Client: The target is a bacterial antibiotic biosynthesis monooxygenase.

Target sequence: MTGAAPARFYLSGRLLCASSDEAEIVARHLTEHICLSRAESGCLSFEVTQEGDPLVWRVEECFTDRAAFELHQTRARASDWGRATSAIARVYESWEAQAEDPGAEISG

Starting minibinder: RPPEIRVSQIDFGGRSRIIRVFVDGRLVFEEELPADDDSPDYFRFEYDPETGELQPEPVRLRQ

Predicted starting complex, target first:
């Protein structure tokens, strides 16, 4: 077998705010969190969008490998985002998969 | 082909977490973890093809 690129790390899920106060916390910190996350060299995509229910935020993340995800988690948890949102419930799923799309546009 | 491993985490706002691991869509591991400083931040899961068992490895990101 030829040497393949490392498997990419994916995370998909939701932040589930219990109140409008929690949703306001998310909204206040979200722009900086997205900006800092996308600036990480191992972050391939990072999407957070509010759903029809204003208390619910959909999260979709992709990283070059598991190590890149772990670096992201370390930084995010120590950030203003991590401290401000630590009490907000989350339902996440993660997995690793080879990138099957040969047309990925990488600016490296 | 290698099995598909998916890790699901439900975090109850820092009070507790439920971790579930699925192999090819079948639930093979489920555990509730308390949210305290002694709990790991997450788990890596190593699949042992000889036994068919999935071995959790706790990870602490702040150490």
């Amino acid at each position: 077998m030829t040497g393949a690129a490392p498997a990419r790390f994916y995370l998909s899920g939701r932040l589930l705010c219990a109140s409008s106060d929690e949703a306001e916390i998310v909204a206040r910190h979200l722009t900086e969190h997205i900006c800092l996350s996308r600036a990480e060299s191992g972050c391939l995509s990072f999407e957070v969008t509010q759903e029809g229910d204003p208390l619910v935020w959909r999260v979709e993340e992709c990283f070059t490998d598991r190590a890149a995800f772990e670096l992201h988690q370390t930084r995010a948890r120590a950030s203003d985002w991590g401290r401000a949102t630590s009490a907000i419930a989350r339902v996440y799923e993660s997995w690793e998969a080879q990138a099957e799309d040969p047309g990925a546009e990488i600016s490296g | 082909r290698p099995p598909e491993i998916r890790v699901s985490q439900i975090d109850f706002g820092g009070r507790s977490r439920i971790i579930r691991v699925f192999v090819d869509g079948r639930l093979v591991f489920e555990e509730e973890l308390p949210a305290d400083d002694d709990s790991p931040d997450y788990f890596r899961f190593e699949y042992d093809p000889e036994t068919g068992e999935l071995q959790p490895e706790p990870v602490r990101l702040r150490q």

Consultant: None of these binders has been made or tested, so every structure and binding effect is a prediction.

Client: The first candidate carries D11->N and Y42->R. On the binder's first strand, D11 makes a backbone hydrogen bond with target R90; on its fourth, Y42 packs against and hydrogen-bonds to target E70. Should it bind worse than the starting design?

Consultant: Yes, it is predicted to bind worse, so the starting design stays. No reliable bound arrangement emerges, which leaves the new contacts unknown, and neither swap can be blamed alone.

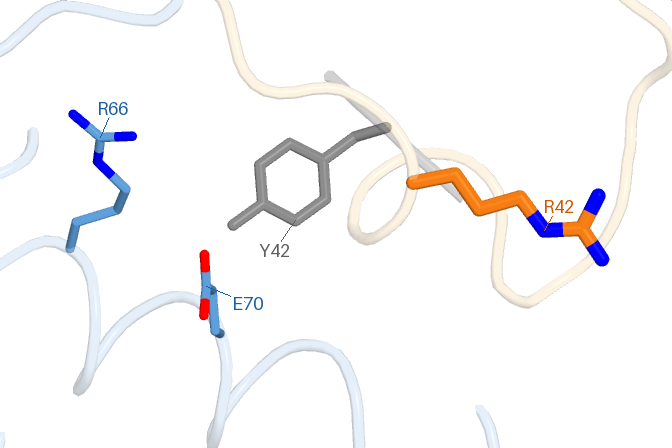
Y42->R laid onto the earlier design's pose near R66 and E70, with the old side chain gray, the new one orange and target residues blue. In every panel, a dashed line is a polar contact in that particular model; some don't hold up in repeat predictions, and the text doesn't count them.

Client: Take Y42->M with R62->P. Y42 meets target E70, while R62, in the binder's tail, has no steady contact. Does the pair help, hurt or make no difference?

Consultant: It is predicted to help, and this becomes the best design so far. M42 packs against target F69 and E70, and P62 against T74, all on one helix. Flexible, nonpolar methionine may suit the aromatic F69, and proline may steady the tail, but their contributions cannot be separated.

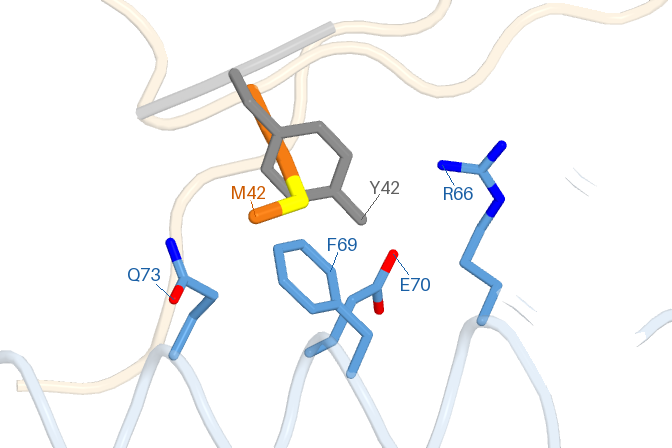
Y42->M beside target R66, F69, E70 and Q73.

Client: L61, also in the tail, rests against target E70 and Q73. What does L61->Q do to affinity?

Consultant: It sharply reduces predicted affinity and is discarded. Q61 touches target T74 instead. Leucine probably fits against the carbon portions of those polar side chains in a way glutamine cannot.

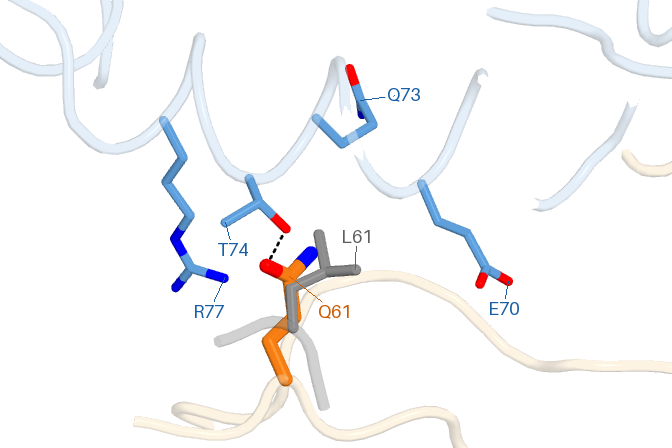
L61->Q with target E70, Q73, T74 and R77.

Client: Consider D11->W and D41->E. D11 pairs with the backbone of target R90, and D41, on the fourth strand, forms a salt bridge with target R77. Does this candidate bind more tightly than the best design so far?

Consultant: No, far less tightly in the prediction, and no dependable complex appears. Tryptophan adds bulk and removes a charge, while glutamate keeps the charge but lengthens its reach. Either could be responsible.

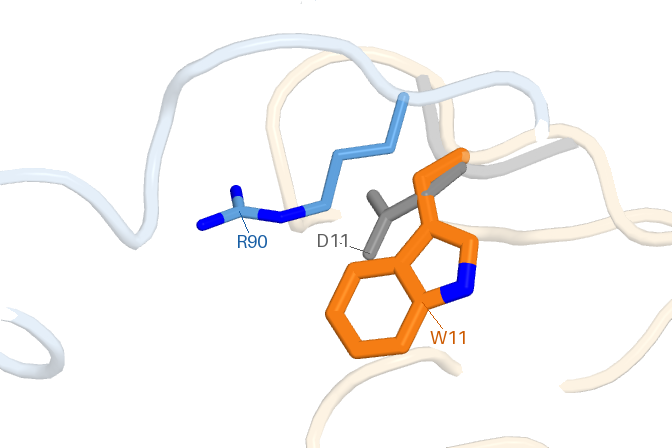
D11->W beside target R90.

Client: Q9 and D11 make backbone hydrogen bonds with target Y92 and R90. Do Q9->F and D11->N together impair binding?

Consultant: Yes, predicted binding is severely impaired, again without a trustworthy placement on the target. Both new residues could in principle make the same backbone bonds, so side chains apparently matter too. Every candidate replacing D11 has fared worse, but each has carried a second swap.

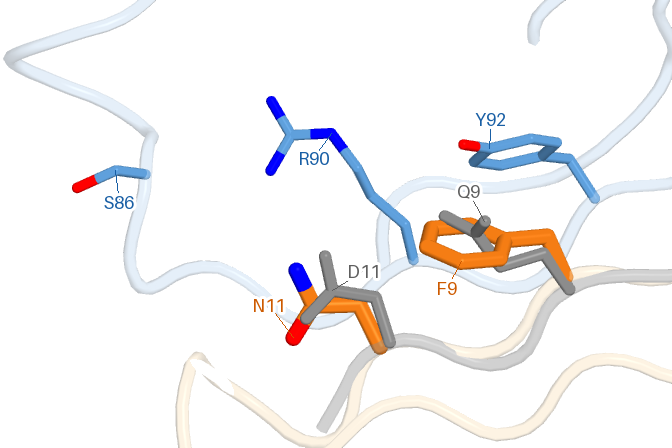
Q9->F and D11->N near target S86, R90 and Y92.

Client: F29, on the binder's third strand, has no lasting contact with the target. How should F29->W affect complex formation?

Consultant: Complex formation is predicted to be favoured, making this the best design so far. W29 has no lasting contact either, so the interface does not explain the gain. The larger ring might support the binder's own fold.

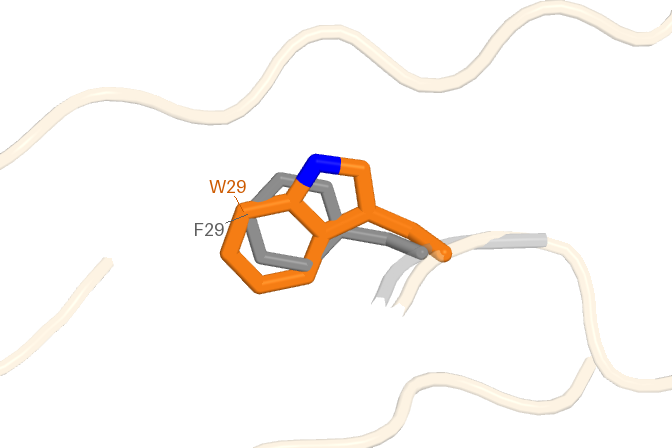
F29->W, with no target residue close enough to draw.

Client: R44, on the fourth strand, forms a salt bridge with target E70 but also leans against the like-charged target R66. Should R44->E bind worse than the best design so far?

Consultant: Yes, it is expected to bind worse, so arginine stays. E44 packs against R66 and forms a salt bridge with it, but now sits near the negative E70. The attraction and repulsion trade partners, and pairing with E70 seems the more valuable arrangement.

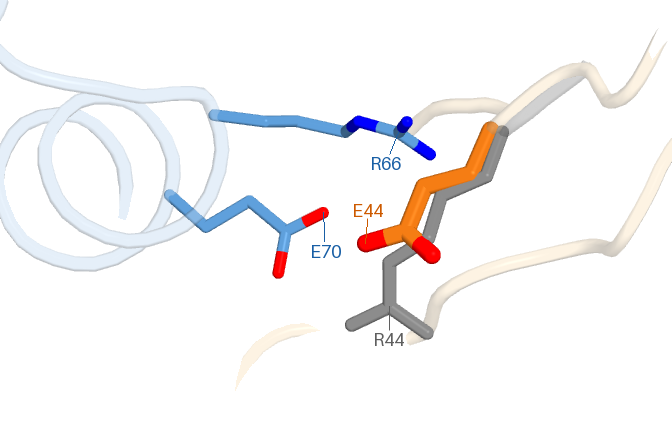
R44->E with target R66 and E70.

Client: D41 packs and forms a salt bridge with target R77, and P62 lies against target T74. How do you rate D41->A with P62->R?

Consultant: The pair is predicted to hurt badly, leaving no convincing bound structure. Alanine cannot form the salt bridge, and arginine undoes an earlier swap. The starting design accommodates R62, which casts suspicion on D41->A without isolating it.

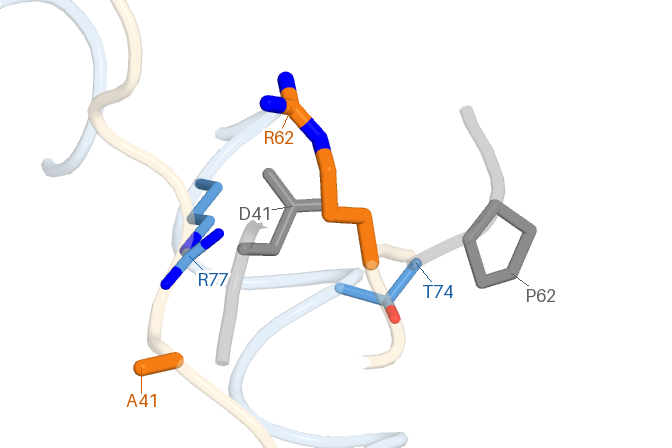
P62->R and D41->A laid onto the earlier design's pose near target T74 and R77.

Client: M42 covers target F69 and E70, with P62 on target T74. What do M42->Q and P62->G do to affinity?

Consultant: They greatly lower predicted affinity, so neither is kept. Q42 only grazes target F69 and Q73, and G62 scarcely reaches T74. A polar amide and a flexible residue with no side chain plausibly loosen the grip on the helix, in unknown shares.

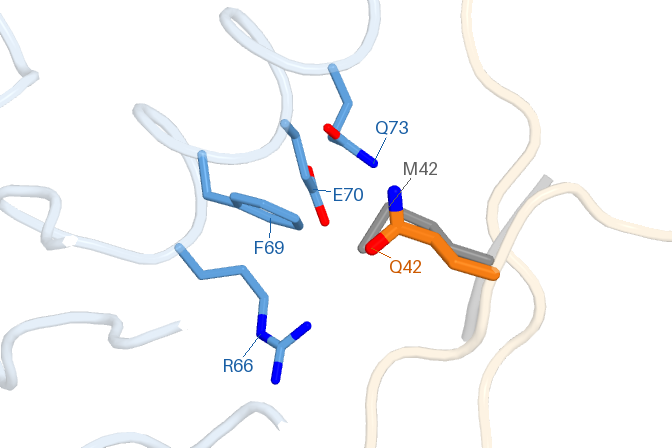
M42->Q near target R66, F69, E70 and Q73.

Client: In the best design so far, L61 touches target E70, Q73 and R77. Does L61->I bind more tightly?

Consultant: No, it is modelled as binding much less tightly. I61 contacts target T74 and R77, and its neighbours shift. Binder M42 trades F69 and E70 for Q73, and P62 loses T74. Binder F45 gains a backbone hydrogen bond and E46 a salt bridge, both with target R66, but these do not compensate. Isoleucine is as nonpolar as leucine but branches nearer the backbone. Together with the glutamine result, this suggests leucine's shape matters.

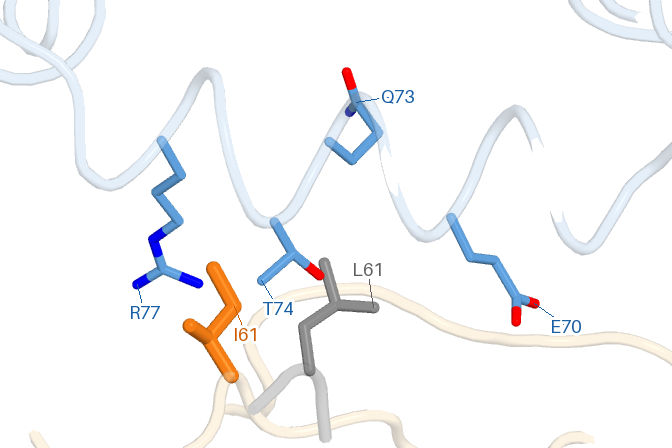
L61->I with target E70, Q73, T74 and R77.

Client: Q9 pairs with the backbone of target Y92, while S16, on the second strand, has no steady contact. Do Q9->E and S16->G impair binding?

Consultant: No, they improve predicted binding, and this is now the best design so far. E9 keeps the same backbone bond and G16 stays clear of the target, so the contacts offer no explanation. Added negative charge or a change in local backbone freedom might contribute, but neither swap is assessed alone.

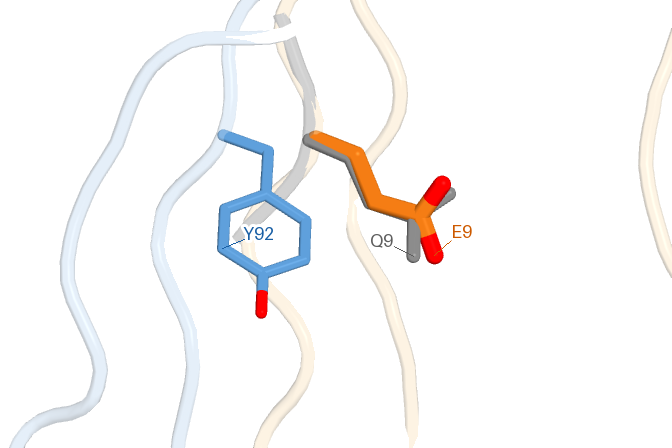
Q9->E beside target Y92.

Client: I10, on the first strand, packs against target V91. G13, in the following loop, brushes target S86 through A89. What is the outlook for complex formation with I10->Y and G13->F?

Consultant: It is predicted to be strongly disfavoured, and both swaps are dropped. Y10 still meets V91, F13 packs on A89, and binder E9 gains packing and a hydrogen bond with target Y92. Extra contacts need not mean a better fit: either ring may crowd the site, or the loop may need glycine's flexibility.

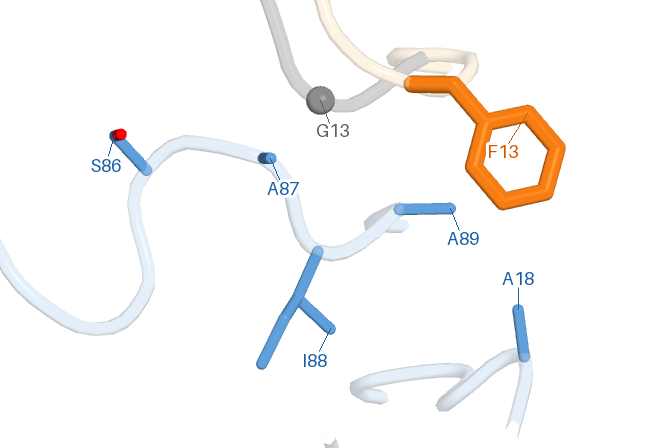
G13->F near target A18, S86, A87, I88 and A89.

Client: F12, on the first strand, only skims target A89. Should F12->H bind worse than the best design so far?

Consultant: No, about the same by prediction, so F12 stays. H12 skims A89 just as lightly, and such a marginal contact probably accepts either ring.

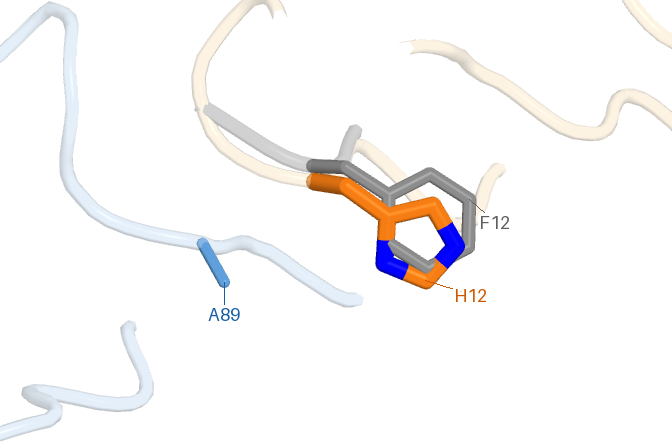
F12->H beside target A89.

Client: Loop residue G14 lightly touches target S86, and Q55, on the fifth strand, has no steady partner on the target. Are G14->N and Q55->T helpful, harmful or neutral?

Consultant: Neutral in the prediction, and they are not adopted. N14 packs against target A87, while T55 stays out of contact. The added packing brings no evident benefit.

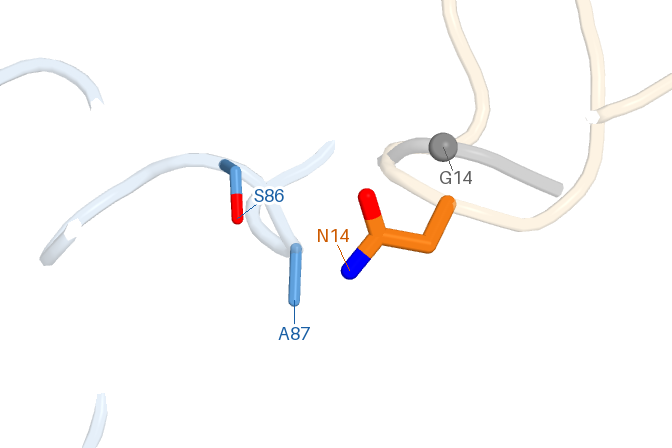
G14->N, from the candidate with Q55->T, near target S86 and A87.

Client: Pair G14->N with V28->L instead. G14 brushes target S86, and V28, on the third strand, has no persistent contact. What happens to affinity?

Consultant: Predicted affinity is essentially unchanged, so neither carries forward. N14 again meets target A87, and L28 remains off the interface. Both pairings suggest that asparagine is simply tolerated in this loop.

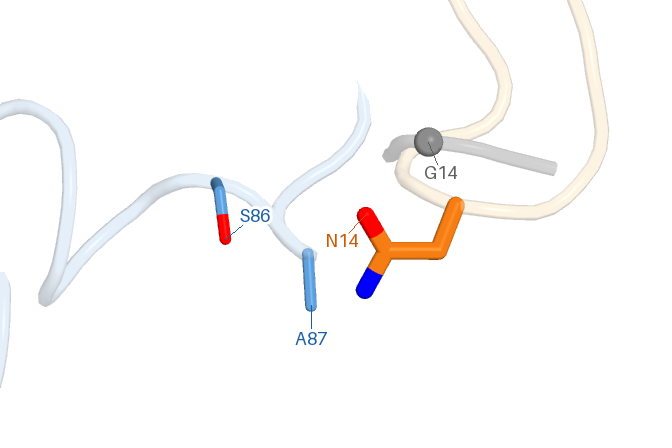
G14->N, from the candidate with V28->L, near target S86 and A87.

Client: Neither I19, on the second strand, nor D37, in a loop, steadily touches the target. Does a candidate with I19->V and D37->P bind more tightly?

Consultant: No, it is expected to bind about as tightly, and the best design so far stands. Neither new residue engages the target, which probably explains the lack of effect.

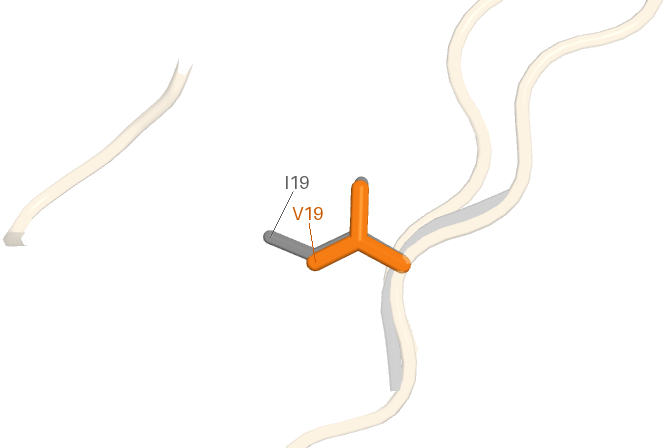
I19->V, with no target residue near enough to draw.

Client: Which design is best overall?

Consultant: The one carrying Q9->E, S16->G, F29->W, Y42->M and R62->P. It is predicted to bind far better than the starting design, with a confidently modelled interface.

Final sequence: RPPEIRVSEIDFGGRGRIIRVFVDGRLVWEEELPADDDSPDMFRFEYDPETGELQPEPVRLPQ

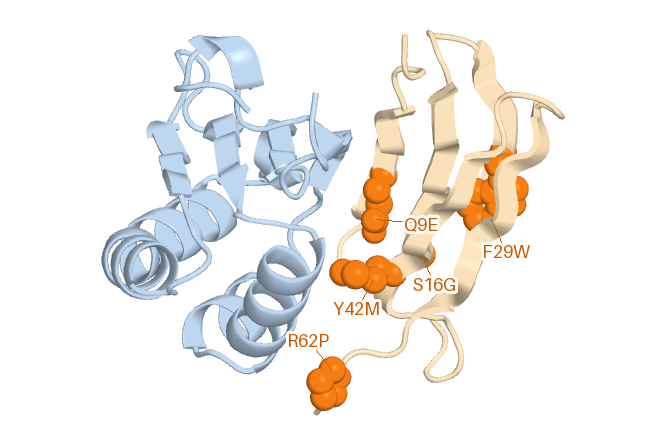
The whole final complex, with the target pale blue, the binder pale orange and side chains that differ from the start as orange spheres.

Client: What does this target want from a binder?

Consultant: The predictions favour gripping two surfaces. Along the target's strand, binder V7, E9 and D11 make backbone bonds with S94, Y92 and R90. Binder I10 supplies nonpolar packing on V91, and R6 pairs with E93 and rests on W95. Along the target's helix, the favoured binder residues are acidic D41 opposite R77, basic R44 opposite E70, nonpolar M42 on F69 and E70, leucine at 61 against E70, Q73 and R77, and proline at 62 on T74. Tryptophan at 29 is also favoured, without steady contact.

The clearest things to avoid are glutamine or isoleucine at binder position 61 and glutamate at 44. On evidence from paired swaps only, the predictions also discourage replacing D11 or D41, putting arginine or glutamine at 42, giving up P62, and adding aromatic rings at 9, 10 or 13.